Q: What surface of the target does the binder cover?

A: The target is an RNase III domain-containing protein from Cunninghamellaceae. A 90-residue minibinder covers a patch of its helices and loops, rich in basic side chains with some hydrophobic ones among them. The structures and binding changes described here all come from computation, not measurement.

Q: The target sequence is: MLRTTCHRLLPSHVRSMSTFNAEAAATNLAISFKTPGILQQALTHRSYLQGSLPTNDRLQRLGNQVVRLAVCESGVKALGLQAQKHDLRNYITKYTDSAYLANQFDTLGLNDGLRFKAGTNGTPSLIKAKAFESVVGAICHDQGTKAAQEFVSSRLFK

The starting binder is: MSEKEVELYVNEFGELKLRIDLSPEDVKKFAEIVKEKGIELSEEAQYELDDVLDEIADYPEDYIELILNLKKNNDPEVAKQLIEIVKSLQ

Predicted starting complex, target first:
Amino acid sequence: MLRTTCHRLLPSHVRSMSTFNAEAAATNLAISFKTPGILQQALTHRSYLQGSLPTNDRLQRLGNQVVRLAVCESGVKALGLQAQKHDLRNYITKYTDSAYLANQFDTLGLNDGLRFKAGTNGTPSLIKAKAFESVVGAICHDQGTKAAQEFVSSRLFK
Amino acid sequence: MSEKEVELYVNEFGELKLRIDLSPEDVKKFAEIVKEKGIELSEEAQYELDDVLDEIADYPEDYIELILNLKKNNDPEVAKQLIEIVKSLQ
């Protein structure tokens, strides 16, 4: 049974002004992706719709390597070549921590584009952290490793 | 006989984290024992464990880094129990 009910005082349709627009969001980041749909894919966790859409799994793995390289390089520069191995490990742990990456993700203006299976307590830090890495992976795939490393450095080592 | 690496730390936000390096087989056993013993993980730690279990099916690694957010409020006893489970998998 199809119901078409319109309230006399209001039209039955509402124009949405808050829909996430991946191209506008990329422009706000000063990034012009050449690969169609790659930013929206970077924001799509495999839990969304049972993985039926392109997920960020491969982008996240690529971005993880770039993030860890940038953090490791930063740590060696900050601590010196003779640093104790626990000091470097602690440095890397700090800047790759999911809560830390999630906080940096929040600064990108991309939260409205996240797609994942929601829990009861908002967006898990893991989802945002993987999305951050996936954005880095997207930049790396689309624009090369140097651009991705510069993005990481500008966001993590303030 | 292999030894598993376990690290307990507090991040800069005051959250207790448990880092565990386990084989994919041992992650599955870890998850089974956690359930068998009735250990209640935080919602975020459960999400993190479930995410790794899903990833194992697609990504066979020799060792997988599992990082669980134990949150400050339920962490010291839960952390002790989880470390004991990891040690039992050696």

Would binder substitutions E7D+Y47R likely compromise the hold on the target?

A: Yes, the predicted hold weakens. Binder E7 forms a salt bridge with target R89, and helical Y47 rests against target H45, P124, L126 and I127. Aspartate shortens the acid's reach, and arginine brings charge to a largely hydrophobic patch. Either could hurt, but the mutant cannot be placed reliably, so its contacts are unknown.

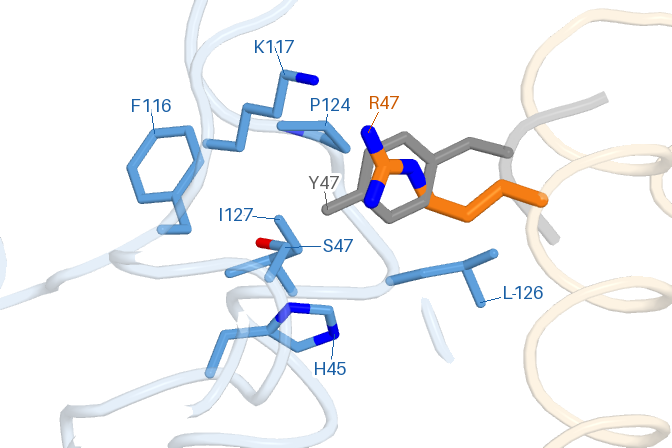
Y47R near target H45, P124, L126 and I127, with the old side chain gray, the new one orange and target residues blue. Dashes in these pictures mark polar contacts in a single prediction; the description keeps to bonds found in a majority of the models.

Q: Say the binder carries Y47E+Y59E. Gain, loss or no real change?

A: A large predicted loss, with no dependable pose. Glutamate replaces both the ring on the hydrophobic patch and a loop tyrosine that grazes target R58 and R61. Lost aromatic packing is a plausible cause, though the two effects cannot be separated.

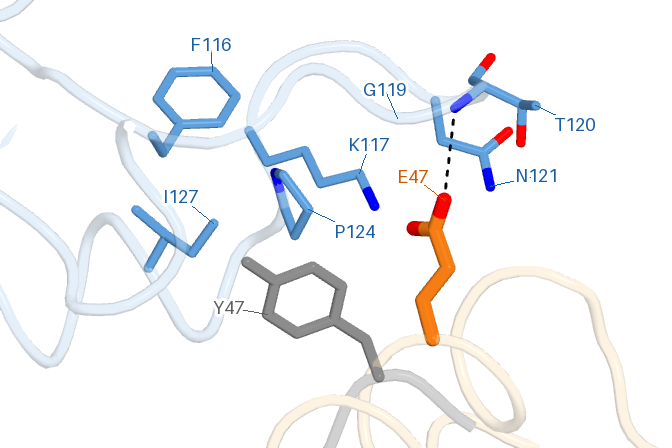
Y47E near target F116, K117, P124 and I127.

Q: Rank Y9I+Y59Q against the current lead, still the starting binder.

A: The lead is predicted to bind far more strongly. Binder Y9, on the first strand, lies against target T93, and isoleucine lacks its ring and hydroxyl. Y59 also loses its ring. The mutant's position is uncertain, leaving the blame unassigned.

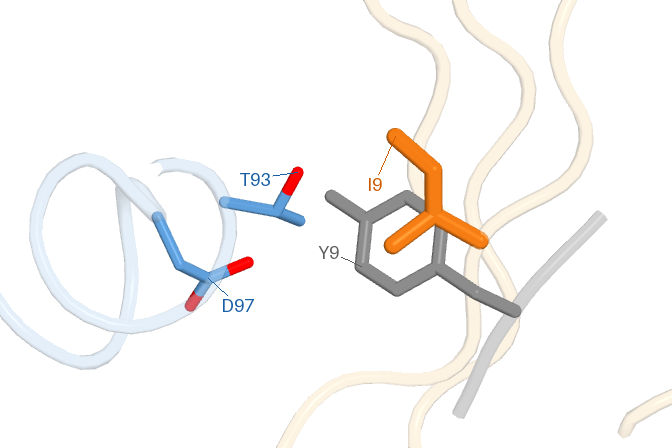
Y9I beside target T93 and D97.

Q: True or false: E44Q+D51W strengthens binding.

A: False; predicted binding is much weaker. Binder E44 hydrogen-bonds to the backbone of target S125, as glutamine still could. D51 bridges to target R46 and K130, hydrogen-bonds to H45 and touches L126. Bulky, neutral tryptophan seems the likelier culprit, though no reliable pose confirms this.

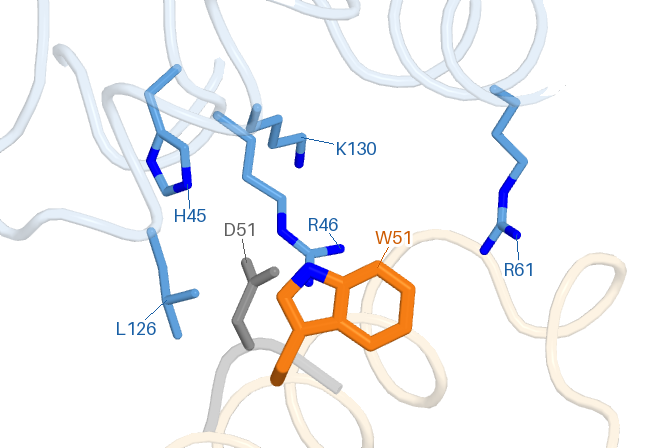
D51W among target H45, R46, L126 and K130.

Q: How does E5D+Y47A alter the interaction?

A: It is predicted to diminish, and the pose is unresolved. Binder E5 sits in a loop without lasting target contact, so suspicion falls on alanine, too small to cover P124, L126 and I127 as tyrosine does.

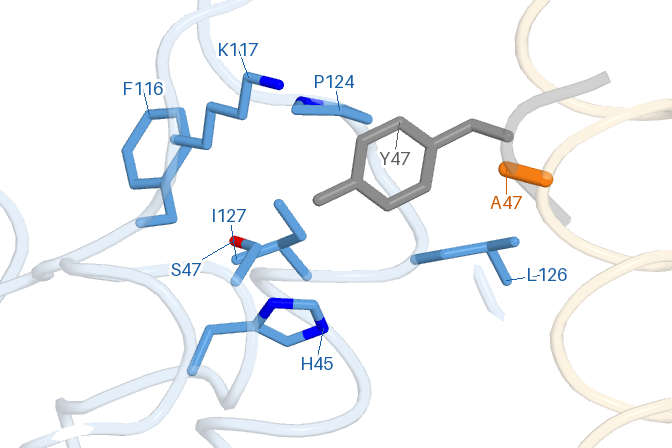
Y47A facing target H45, P124, L126 and I127.

Q: How does E7K+R19W+D51L fare against the current lead?

A: Far worse in the prediction, with no trustworthy placement. Lysine reverses the charge facing target R89, tryptophan replaces a strand arginine that hydrogen-bonds to T93, and leucine cannot keep D51's salt bridges. Any of these could contribute.

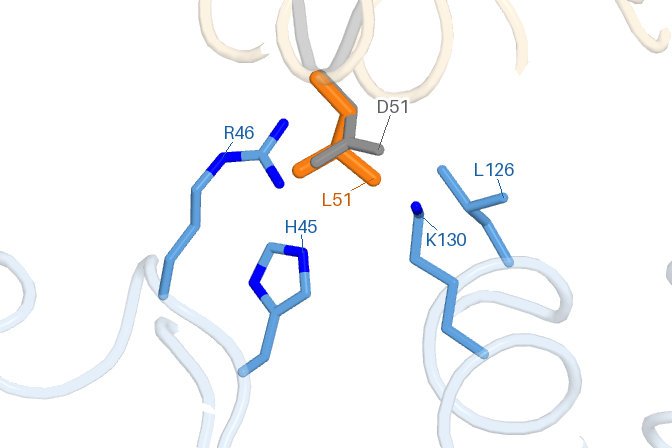
D51L near target H45, R46, L126 and K130, with the mutant laid onto the earlier design's pose.

Q: Would K17N likely loosen the hold?

A: Yes, the modelled hold loosens. Binder K17, on the second strand, pairs with target D97 and hydrogen-bonds to S98. The mutant's pose is uncertain, but this lone substitution suggests that the position needs length, positive charge or both.

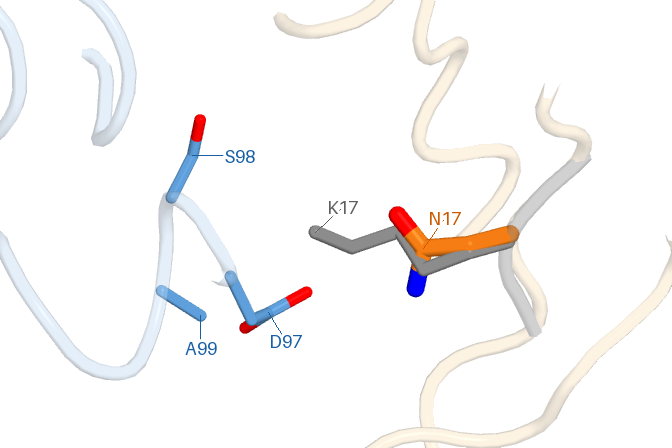
K17N beside target D97, S98 and A99.

Q: Say we put in E44M. Gain, loss or no real change?

A: No real predicted change, so the lead stays. The hydrogen bond to the backbone of target S125 gives way to packing against P124, apparently an even trade. Binder D62 also takes over from E61 in bridging to target R61.

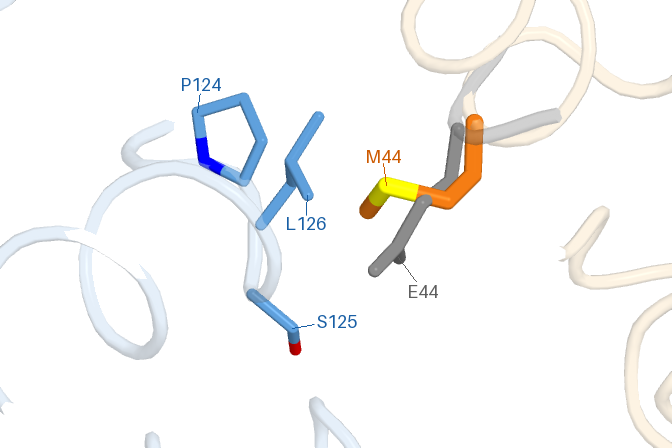
E44M beside target P124, S125 and L126.

Q: Which binds more strongly, K17R+R19Q or the current lead?

A: They look equivalent in the prediction, and neither substitution is kept. Arginine preserves the bonds to target D97 and S98, consistent with a need for a long cation. Glutamine gives up the hydrogen bond to T93, while binder Y9 gains one to D97.

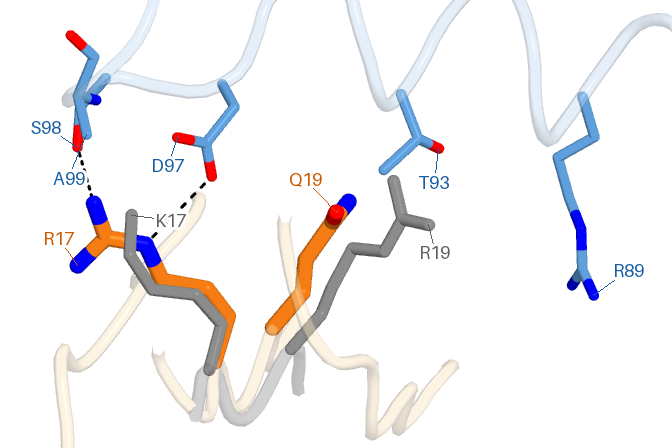
K17R+R19Q near target T93, D97 and S98.

Q: True or false: R19S strengthens binding.

A: True, predicted binding improves, making this the current lead. Serine drops the hydrogen bond to target T93 and makes no lasting contact. Elsewhere, binder Y9 bonds to D97, and binder D62 and I64 replace E61 against target R61. A small residue may let the strands settle better, but the glutamine mutant also gains the Y9 bond, so that bond alone is no explanation.

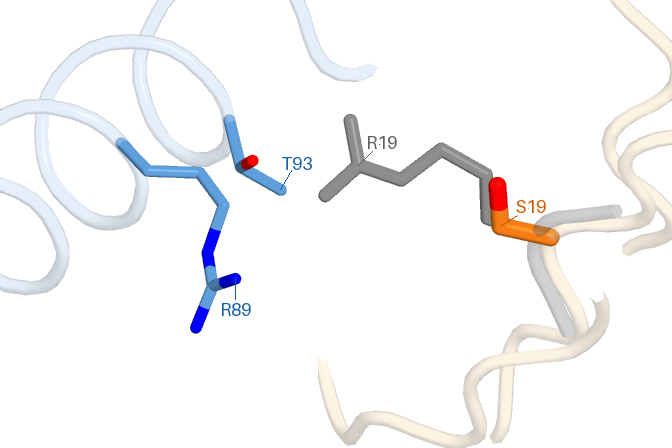
R19S near target R89 and T93.

Q: What does E7F+E12K do to the interaction?

A: It diminishes the predicted interaction. Binder E7 only brushes target R89 in this lead, and phenylalanine packs against it. Binder E12, in a loop, loses its salt bridge to K94, and the lysine lies on Y100 instead. That charge reversal is a plausible cause, though the D62 and I64 contacts with target R61 also vanish.

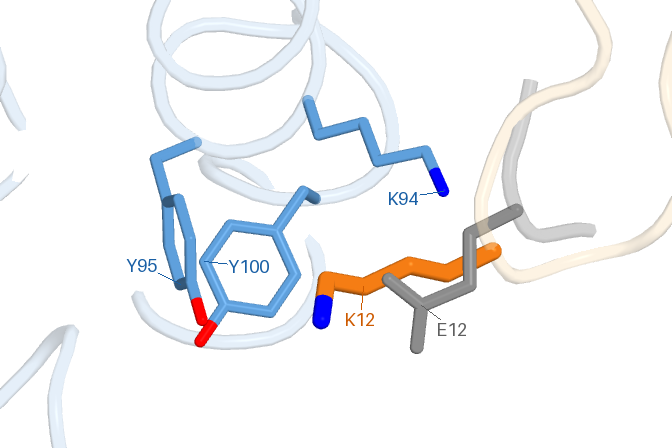
E12K near target K94, Y95 and Y100.

Q: Briefly, how does E55D+N69Q fare?

A: It is predicted to fare worse. Helical E55 hardly reaches target R46, whereas aspartate forms a salt bridge with it. Position 69, on the third strand, stays clear of the target. However, the binder loses the Y9 bond to D97 and the D62 and I64 contacts with R61.

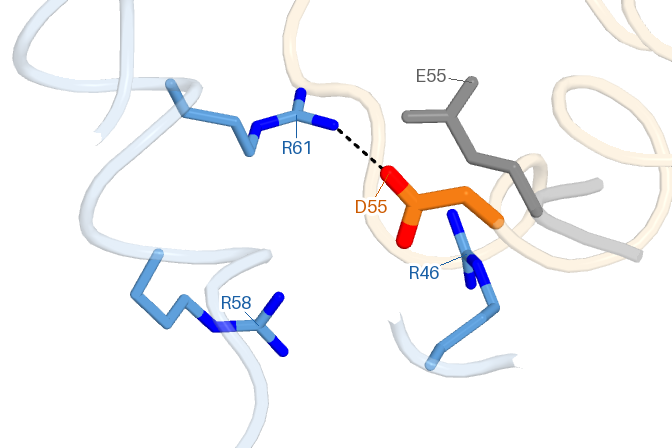
E55D near target R46, R58 and R61.

Q: Would E55D alone likely compromise the hold?

A: Yes, the computed hold weakens without any change at 69. Aspartate again bridges to target R46, here also approaching the like-charged D57, and the same Y9, D62 and I64 contacts disappear. The shorter acid may gain its bridge by shifting the binder at their expense.

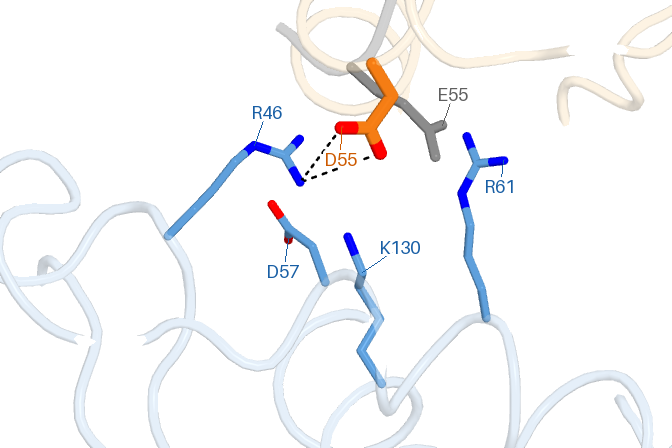
E55D among target R46, D57, R61 and K130.

Q: Say the binder takes E7F+E43Y+I64K. Gain, loss or no real change?

A: A predicted gain, and all three are carried forward. Helical E43 hydrogen-bonds to target T120 and N121; tyrosine instead lies against N121 and P124 and bonds to the backbone of G122. F7 just skims R89, and K64 trades packing on target R61 for a potentially repulsive approach. The ring on the target loop looks the best explanation, but its effect is not isolated.

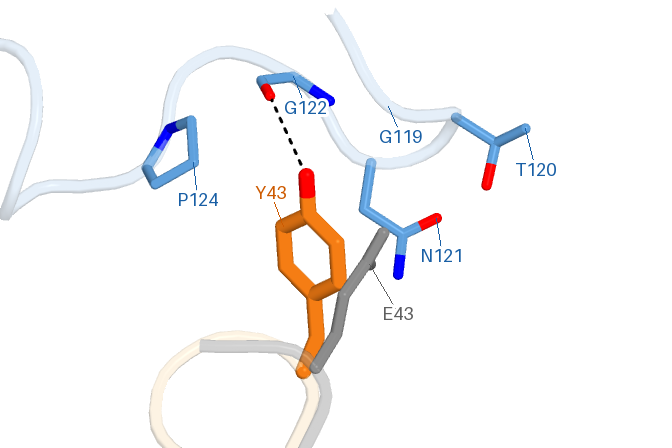
E43Y along target G119, T120, N121, G122 and P124.

Q: Rank L66V+N69Q against the current lead.

A: The mutant is predicted to bind more strongly and becomes the lead. Neither residue at strand position 66 holds a target contact, and Q69 only skims target T96, D97 and S98. Binder D58 takes over the salt bridge to R46 from D51, and E12 shifts its packing from Y100 to K94. The effect may be indirect; the contacts do not settle it.

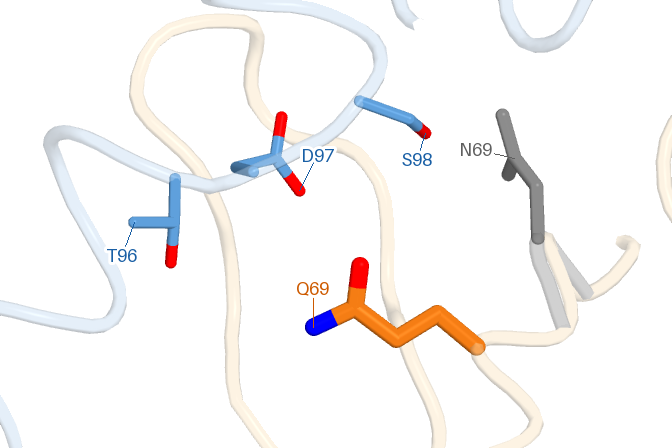
N69Q near target T96, D97 and S98, with the old binder laid onto the new pose.

Q: Which design comes out best overall?

A: That last lead, carrying E7F+R19S+E43Y+I64K+L66V+N69Q. It has a confidently modelled interface and is predicted to bind far better than the start.

Its sequence is: MSEKEVFLYVNEFGELKLSIDLSPEDVKKFAEIVKEKGIELSYEAQYELDDVLDEIADYPEDYKEVILQLKKNNDPEVAKQLIEIVKSLQ

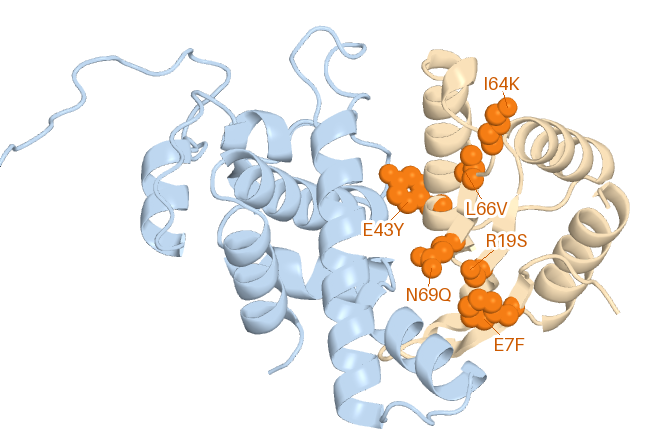
The whole final complex, with the target pale blue, the binder pale orange and side chains that differ from the start as orange spheres.

Q: What does this target want from a binder?

A: The predictions favor aromatics on the binder helix: Y47 over target P124, L126 and I127, and probably Y43 along the adjoining loop. They favor acids at 51, 55 and 58 facing K130 and R46, with glutamate over aspartate at 55. Position 44 accepts glutamate or methionine.

On the strand side, they favor lysine or arginine at 17 for target D97, a small serine at 19 and probably an acid at 12 for K94. In the best model, binder F7 and Y9 cover T93, F13 lies on Y100, and Y59 and Y63 meet D57, R58 and R61.

They argue against asparagine at 17 and aspartate at 55. Removing the rings at 9, 47 or 59, or making 51 hydrophobic, also looks risky, although those substitutions appear only in combination with others.